Nanobody design against an alphaproteobacterial NAD(P)-dependent oxidoreductase

The site on this NAD(P)-dependent oxidoreductase from Alphaproteobacteria poses a problem of mixed chemistry. Arginines and aspartates lie among aromatic side chains, leucines and exposed backbone, so a binder has to cover greasy surface while accommodating charges of both signs. All structures and effects on binding described here come from a prediction model, and none from the bench.

The target, possibly one domain of the enzyme, is: MLNIDGGRINDPIAIDPGELAEACAKRGQLVVQFGRPDAYTPAKLSLLNEACRLAPDSLQVRFYGHYQGAFDATMLRHLPEVRDLGVDCLTKILQEEEVGKLPHLKRLIFGVFEFDQPDFLQTIELHKLGSGPIDVRGAI

The starting nanobody is: EVQLVESGGGLVQAGESLRLSCAASGSLYKIESMGWYRQPPGKQREGVAAITPDGQTFYAESVKGRFAISKANAKNTVYLQMNSLRPEDTAVYYCKVLTDHGSYWGQGTQVTVSS

Numbering runs sequentially along each chain, with no antibody scheme. At the start, the binder's CDR3 hydrogen-bonds through its backbone to target R8, Q33 and R62, and gathers K96, L98 and S103 around target D88. CDR1, CDR2 and the framework cover target Y64, Y67, L90 and F113. Each mutant is made from the incumbent, the best design so far, and is compared with it.

Y to R at position 29 comes out behind in the prediction. This CDR1 tyrosine has no steady contact with the target, and with arginine the model cannot place the binder reliably. The contacts offer no explanation, and the tyrosine stays.

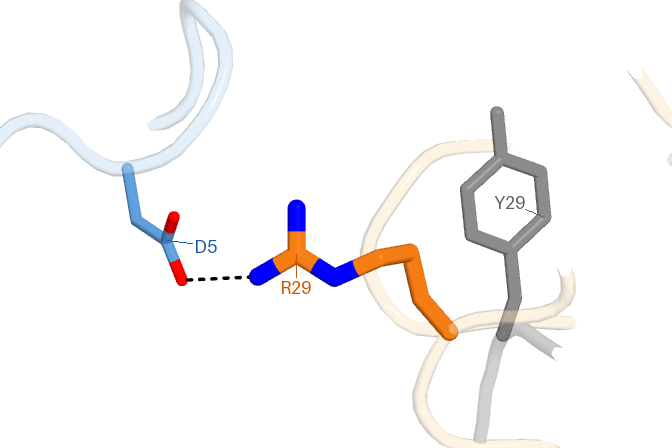
Y to R at position 29 is shown near target D5, with the old side chain gray, the new one orange and target residues blue. Each close-up shows one of several predicted models, with close polar atoms joined by dashes; the discussion ignores those that don't recur across predictions.

H to L at position 101, in CDR3, is predicted to bind worse. The histidine bonds to target R8 through its backbone, whereas the leucine mutant has no trustworthy pose. Leucine has the same backbone groups, so the likely trouble is a greasy side chain beside a charged one. It is dropped.

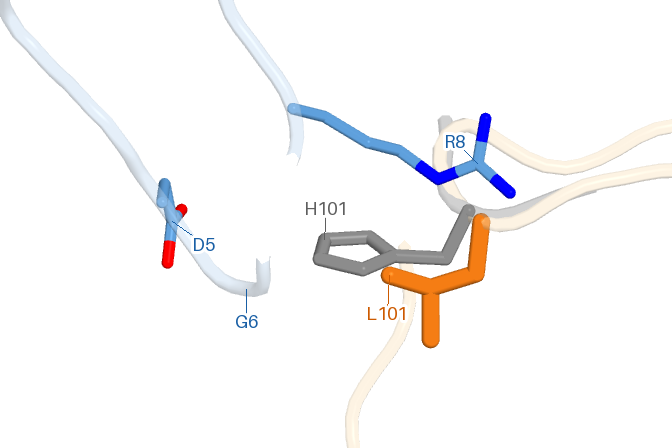
H to L at position 101 is shown with target D5, G6 and R8.

L to E at position 98 also falls behind in the prediction and is discarded. The CDR3 leucine rests against target D88 and L90, and the glutamate mutant's placement is uncertain. Exchanging hydrophobic cover for a carboxylate next to an aspartate plausibly costs packing and adds repulsion.

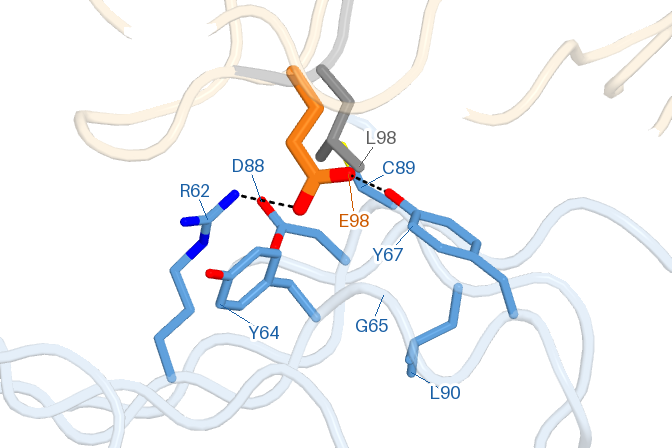
L to E at position 98 is shown with target R62, Y64, D88 and L90.

M to L at position 34 with H to E at position 101 is predicted to bind worse. Binder M34, in CDR1, makes no lasting target contact, while H101 has its backbone bond to target R8. Glutamate might seem a natural partner for that arginine, but no reliable pose emerges. Either mutation could be responsible, and neither is kept.

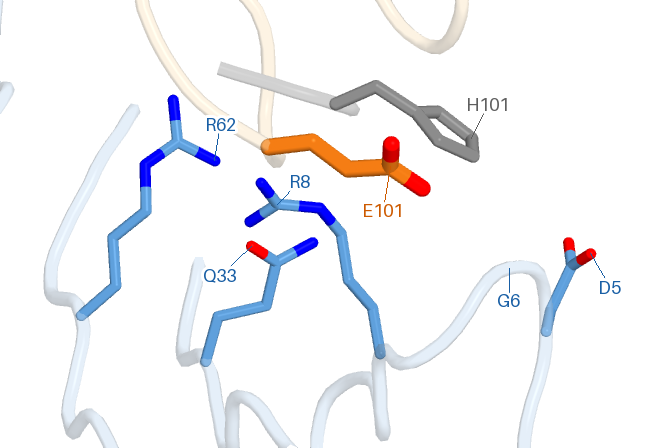
H to E at position 101 is shown with target D5, R8 and R62, with the mutant laid onto the earlier design's pose.

L to P at position 98 with G to Y at position 102 comes out behind the incumbent in the prediction. Binder L98 lies against target D88 and L90, and G102 only grazes target R8 and R62. The mutant has no dependable pose and is set aside. Proline restricts the backbone and tyrosine adds bulk, so either could distort CDR3.

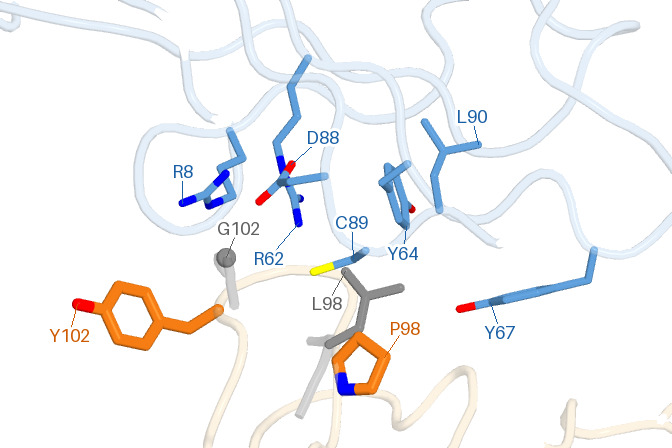
L to P at position 98 and G to Y at position 102 are shown with target R8, R62, D88 and L90.

G to A at position 102 is predicted to bind worse, and the glycine stays. One added methyl group turns a light touch on target R8 and R62 into an uncertain placement. The loop may have no room here, or may need a backbone shape that glycine adopts most easily.

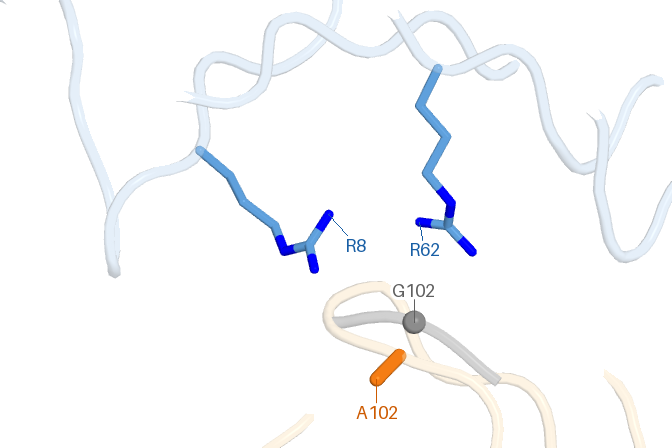
G to A at position 102 is shown with target R8 and R62.

F to Y at position 58 with D to F at position 100 comes out ahead in the prediction and becomes the incumbent. In CDR2, residue 58 moves from target T91 and F113 to Y67 and L90. In CDR3, the aspartate offered only a backbone bond to target Q33. Phenylalanine keeps it, adds another to R62, and packs against D5, R8 and N10, as a flat ring can against planar polar groups. Binder Y29 also gains a hydrogen bond to target D5, and binder G47 pairs backbone to backbone with target F113. This mutant cannot apportion credit between its mutations.

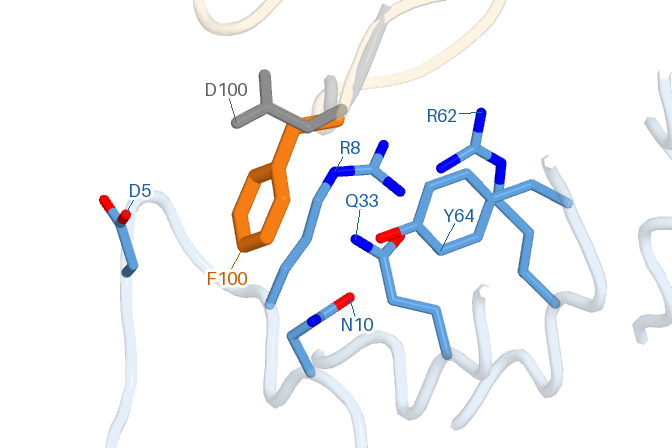
D to F at position 100 is shown with target D5, R8, N10, Q33 and R62.

H to D at position 101 is predicted to bind far better and is carried forward. The backbone bond to target R8 survives, and the aspartate adds a salt bridge to the same arginine, the likely source of the gain. That fits the poor showing of leucine. Glutamate carries the same charge, but it is longer and was tried with a second mutation in an earlier background, so charge alone may not suffice.

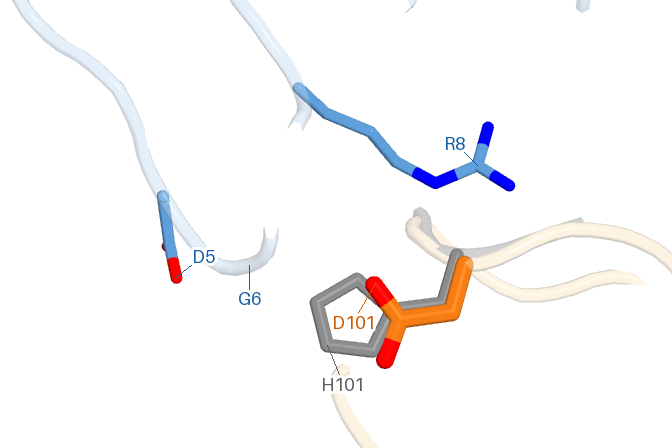
H to D at position 101 is shown with target D5, G6 and R8.

S to N at position 33 with F to I at position 100 lands far behind in the prediction and is dropped. Binder S33, in CDR1, brushes target Y67 and L90, while F100 covers target D5, R8 and N10. The mutant cannot be placed with confidence. Branched isoleucine may be a poor substitute for a flat ring, though the larger residue at 33 could also be at fault.

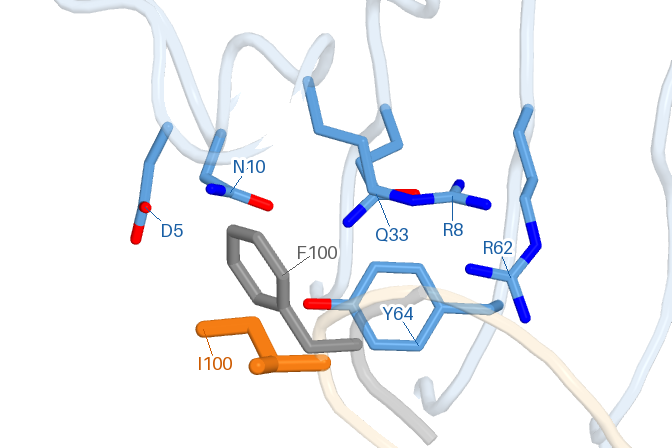
F to I at position 100 is shown with target D5, R8, N10 and Q33.

Y to W at position 59 with S to D at position 103 is predicted to bind far worse. Binder Y59, in CDR2, hardly reaches target F113, but S103, in CDR3, hydrogen-bonds to target D88. No reliable pose results, and the pair is discarded. An acid in place of a donor to D88 is the natural suspect, although the tryptophan is not cleared.

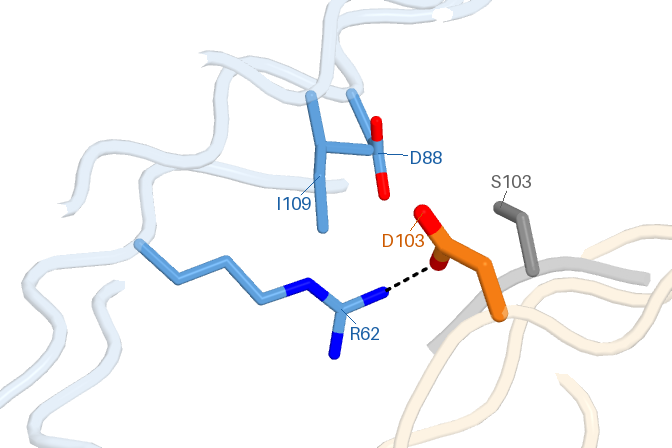
S to D at position 103 is shown with target R62, D88 and I109.

Y to N at position 29 with L to W at position 98 comes out far behind in the prediction and is not kept. Asparagine gives up the tyrosine's hydrogen bond and packing with target D5. Tryptophan goes beyond the leucine's contact with target D88, hydrogen-bonding to it and reaching L90 and F113. Binder A50 and Y58 gain contacts too, but binder E32 loses a backbone bond to target Y67, and framework Q44 loses its contacts with target F115 and P118. Richer contacts in one place may come at the expense of the wider fit.

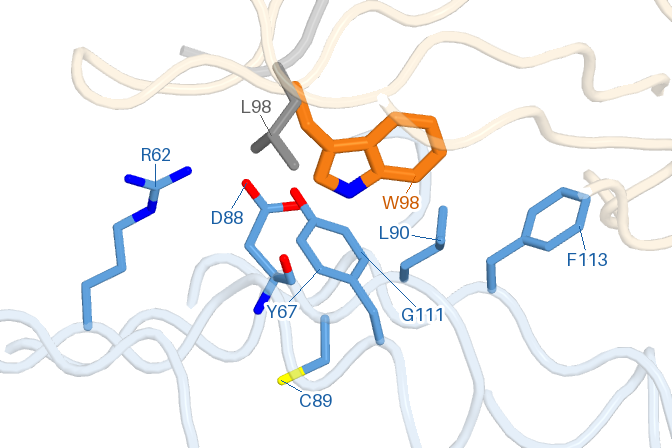
L to W at position 98 is shown with target D88, L90 and F113.

E to D at position 32 with F to D at position 100 is predicted to bind far worse, so the incumbent stands. The shorter CDR1 acid still bonds to target Y67 but no longer packs on Y64. Aspartate at 100 makes backbone bonds to target R8 and Q33, without the ring's packing or the bond to R62. Binder S33 and L98 gain contacts, while Y29 lets go of target D5 and Q44 of target F115 and P118. Losing the ring probably contributes, but its effect is not separated here.

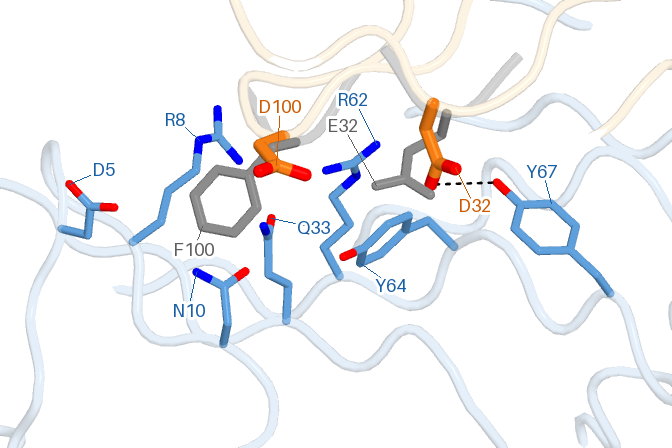
F to D at position 100 and E to D at position 32 are shown with target R8, Q33, Y64 and Y67.

F to G at position 100 falls far behind in the prediction and is rejected. Without the side chain that covers target D5, R8 and N10, the model finds no dependable pose. This single mutation shows that the incumbent relies on F100, probably for packing and perhaps also to steady the loop's backbone bonds.

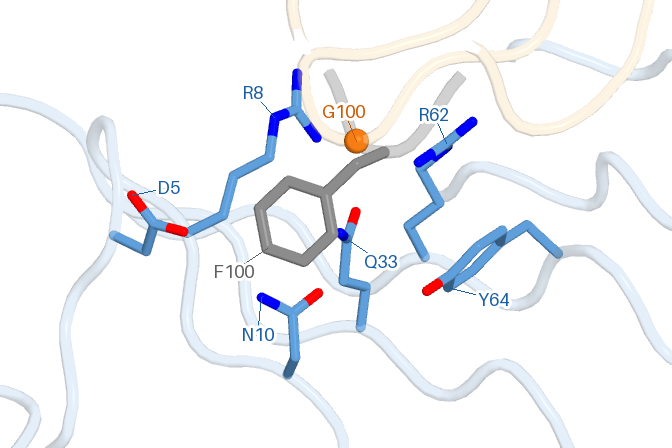
F to G at position 100 is shown with target D5, R8, N10 and R62.

Y to R at position 59 with G to L at position 102 is predicted to bind far worse and goes no further. Binder Y59 only skims target F113, and G102 skims target R8, R62 and D88. The mutant's placement is uncertain. Leucine at 102 is suspect given the alanine result, though the arginine may contribute.

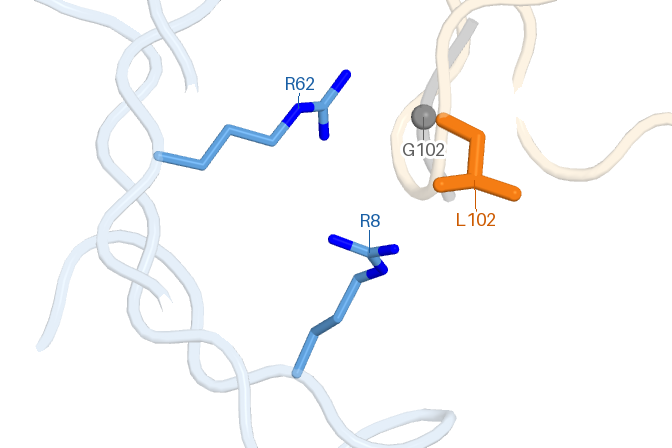
G to L at position 102 is shown with target R8 and R62.

Y to R at position 29 with Y to K at position 58 comes out ahead in the prediction and takes over as incumbent. Arginine replaces the tyrosine's hydrogen bond and packing at target D5 with a salt bridge. Lysine leaves target Y67 and L90 to lie against F113, presumably through its hydrocarbon stem. The same arginine lost ground in the starting design, where residue 29 had no steady partner. The altered CDR3 may now bring D5 within reach, or the lysine may supply the gain.

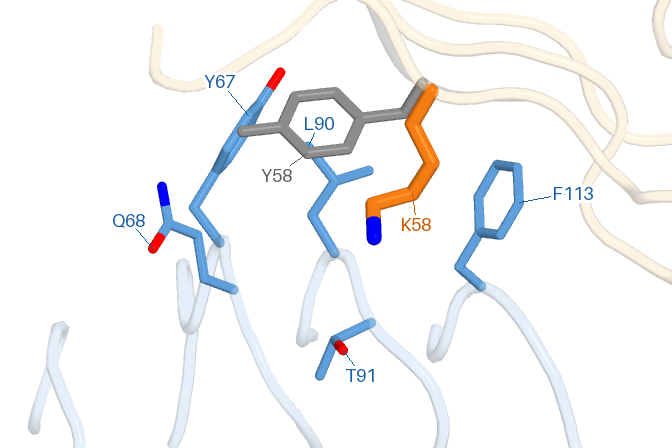
Y to K at position 58 is shown with target Y67, L90 and F113.

E to N at position 32 with K to Y at position 96 is predicted to bind worse and is dropped. Asparagine only brushes target Y64, on which the glutamate packed. In CDR3, tyrosine reaches target L90 but forfeits the lysine's salt bridge to D88 and its bond to the G111 backbone. Framework Y37 and Q44 also lose bonds to the target backbone. New packing by binder S33, Y37 and L98 apparently does not compensate.

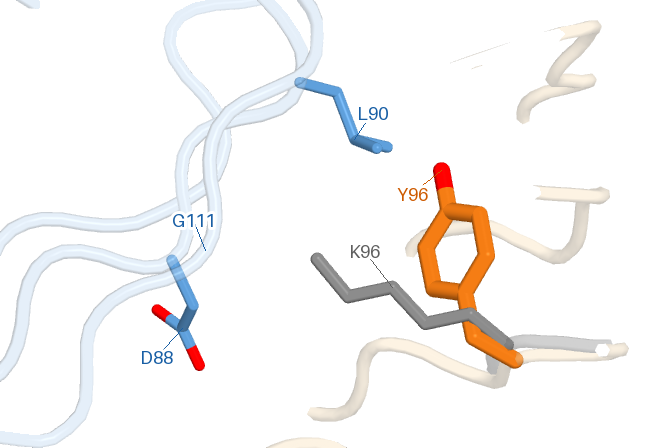
K to Y at position 96 is shown with target D88, L90 and G111.

S to L at position 33 comes out far behind in the prediction, and the serine stays. Both residues pack on target L90, and binder L98 now joins in. However, binder K30 loses a salt bridge to target D5, and Q44 loses contact with target Q117 and L121. Losses so widely spaced suggest that the extra bulk disturbs how the whole nanobody sits.

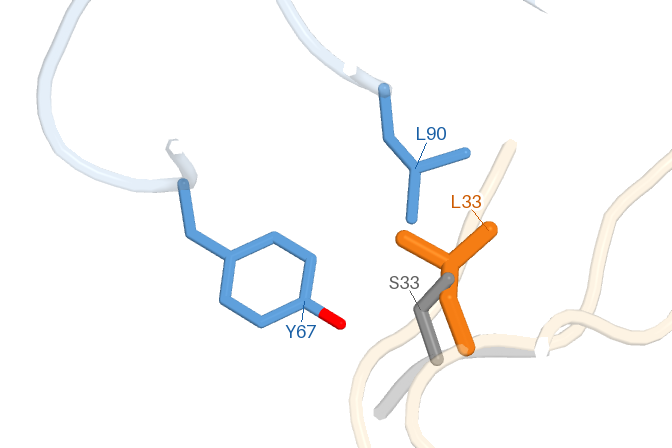
S to L at position 33 is shown with target Y67 and L90.

Y to F at position 59 with S to E at position 103 is predicted to bind far worse and is discarded. Residue 59 stays in marginal contact with target F113, whereas glutamate replaces the serine's hydrogen bond with a like charge close to target D88. The pose shifts, breaking binder K30's salt bridge to target D5 and Q44's bonds to the target backbone at Q117 and P118. Repulsion would explain both acids tried at 103, though each came with a mutation at 59.

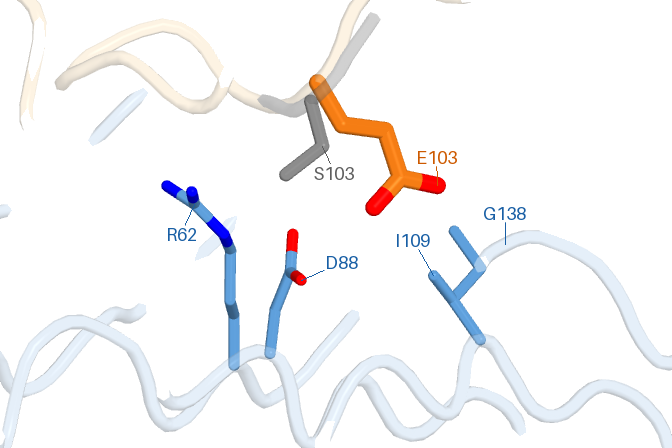
S to E at position 103 is shown with target R62, D88 and I109.

The best design overall carries R29, K58, F100 and D101. It has a confidently modelled interface and is predicted to bind far better than the start. Its sequence is: EVQLVESGGGLVQAGESLRLSCAASGSLRKIESMGWYRQPPGKQREGVAAITPDGQTKYAESVKGRFAISKANAKNTVYLQMNSLRPEDTAVYYCKVLTFDGSYWGQGTQVTVSS

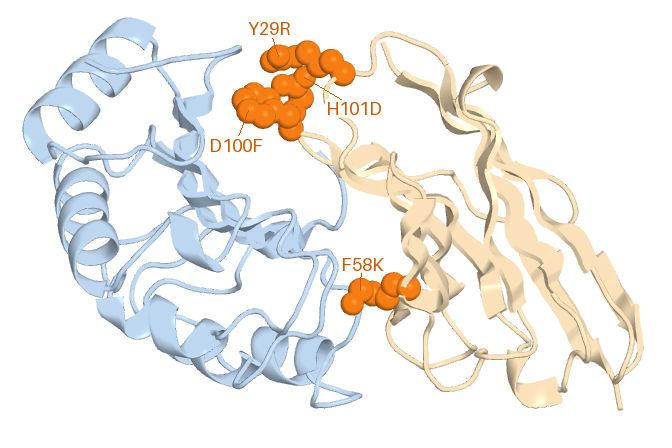
The final complex is shown with the target pale blue, the binder pale orange and the side chains that differ from the start as orange spheres.

The predictions favor a CDR3 with a flat aromatic side chain at 100, over target D5, R8 and N10, and an aspartate at 101 beside target R8. That aspartate gives the clearest isolated gain, although the final model shows only its backbone bond and not the salt bridge. Around target D88 they favor lysine at 96, leucine at 98 and serine at 103. Target D5 is met by binder R29 and K30, with the arginine's benefit seen only alongside K58 and the altered CDR3. Binder E32 covers target Y64, Y37, G47 and K58 engage target F113, and Q44 bonds to the target backbone between Q117 and L121, a contact that erodes in several weaker mutants. The predictions argue against acids facing target D88, leucine at 101, loss of the ring at 100, and anything larger than serine at 33 or glycine at 102.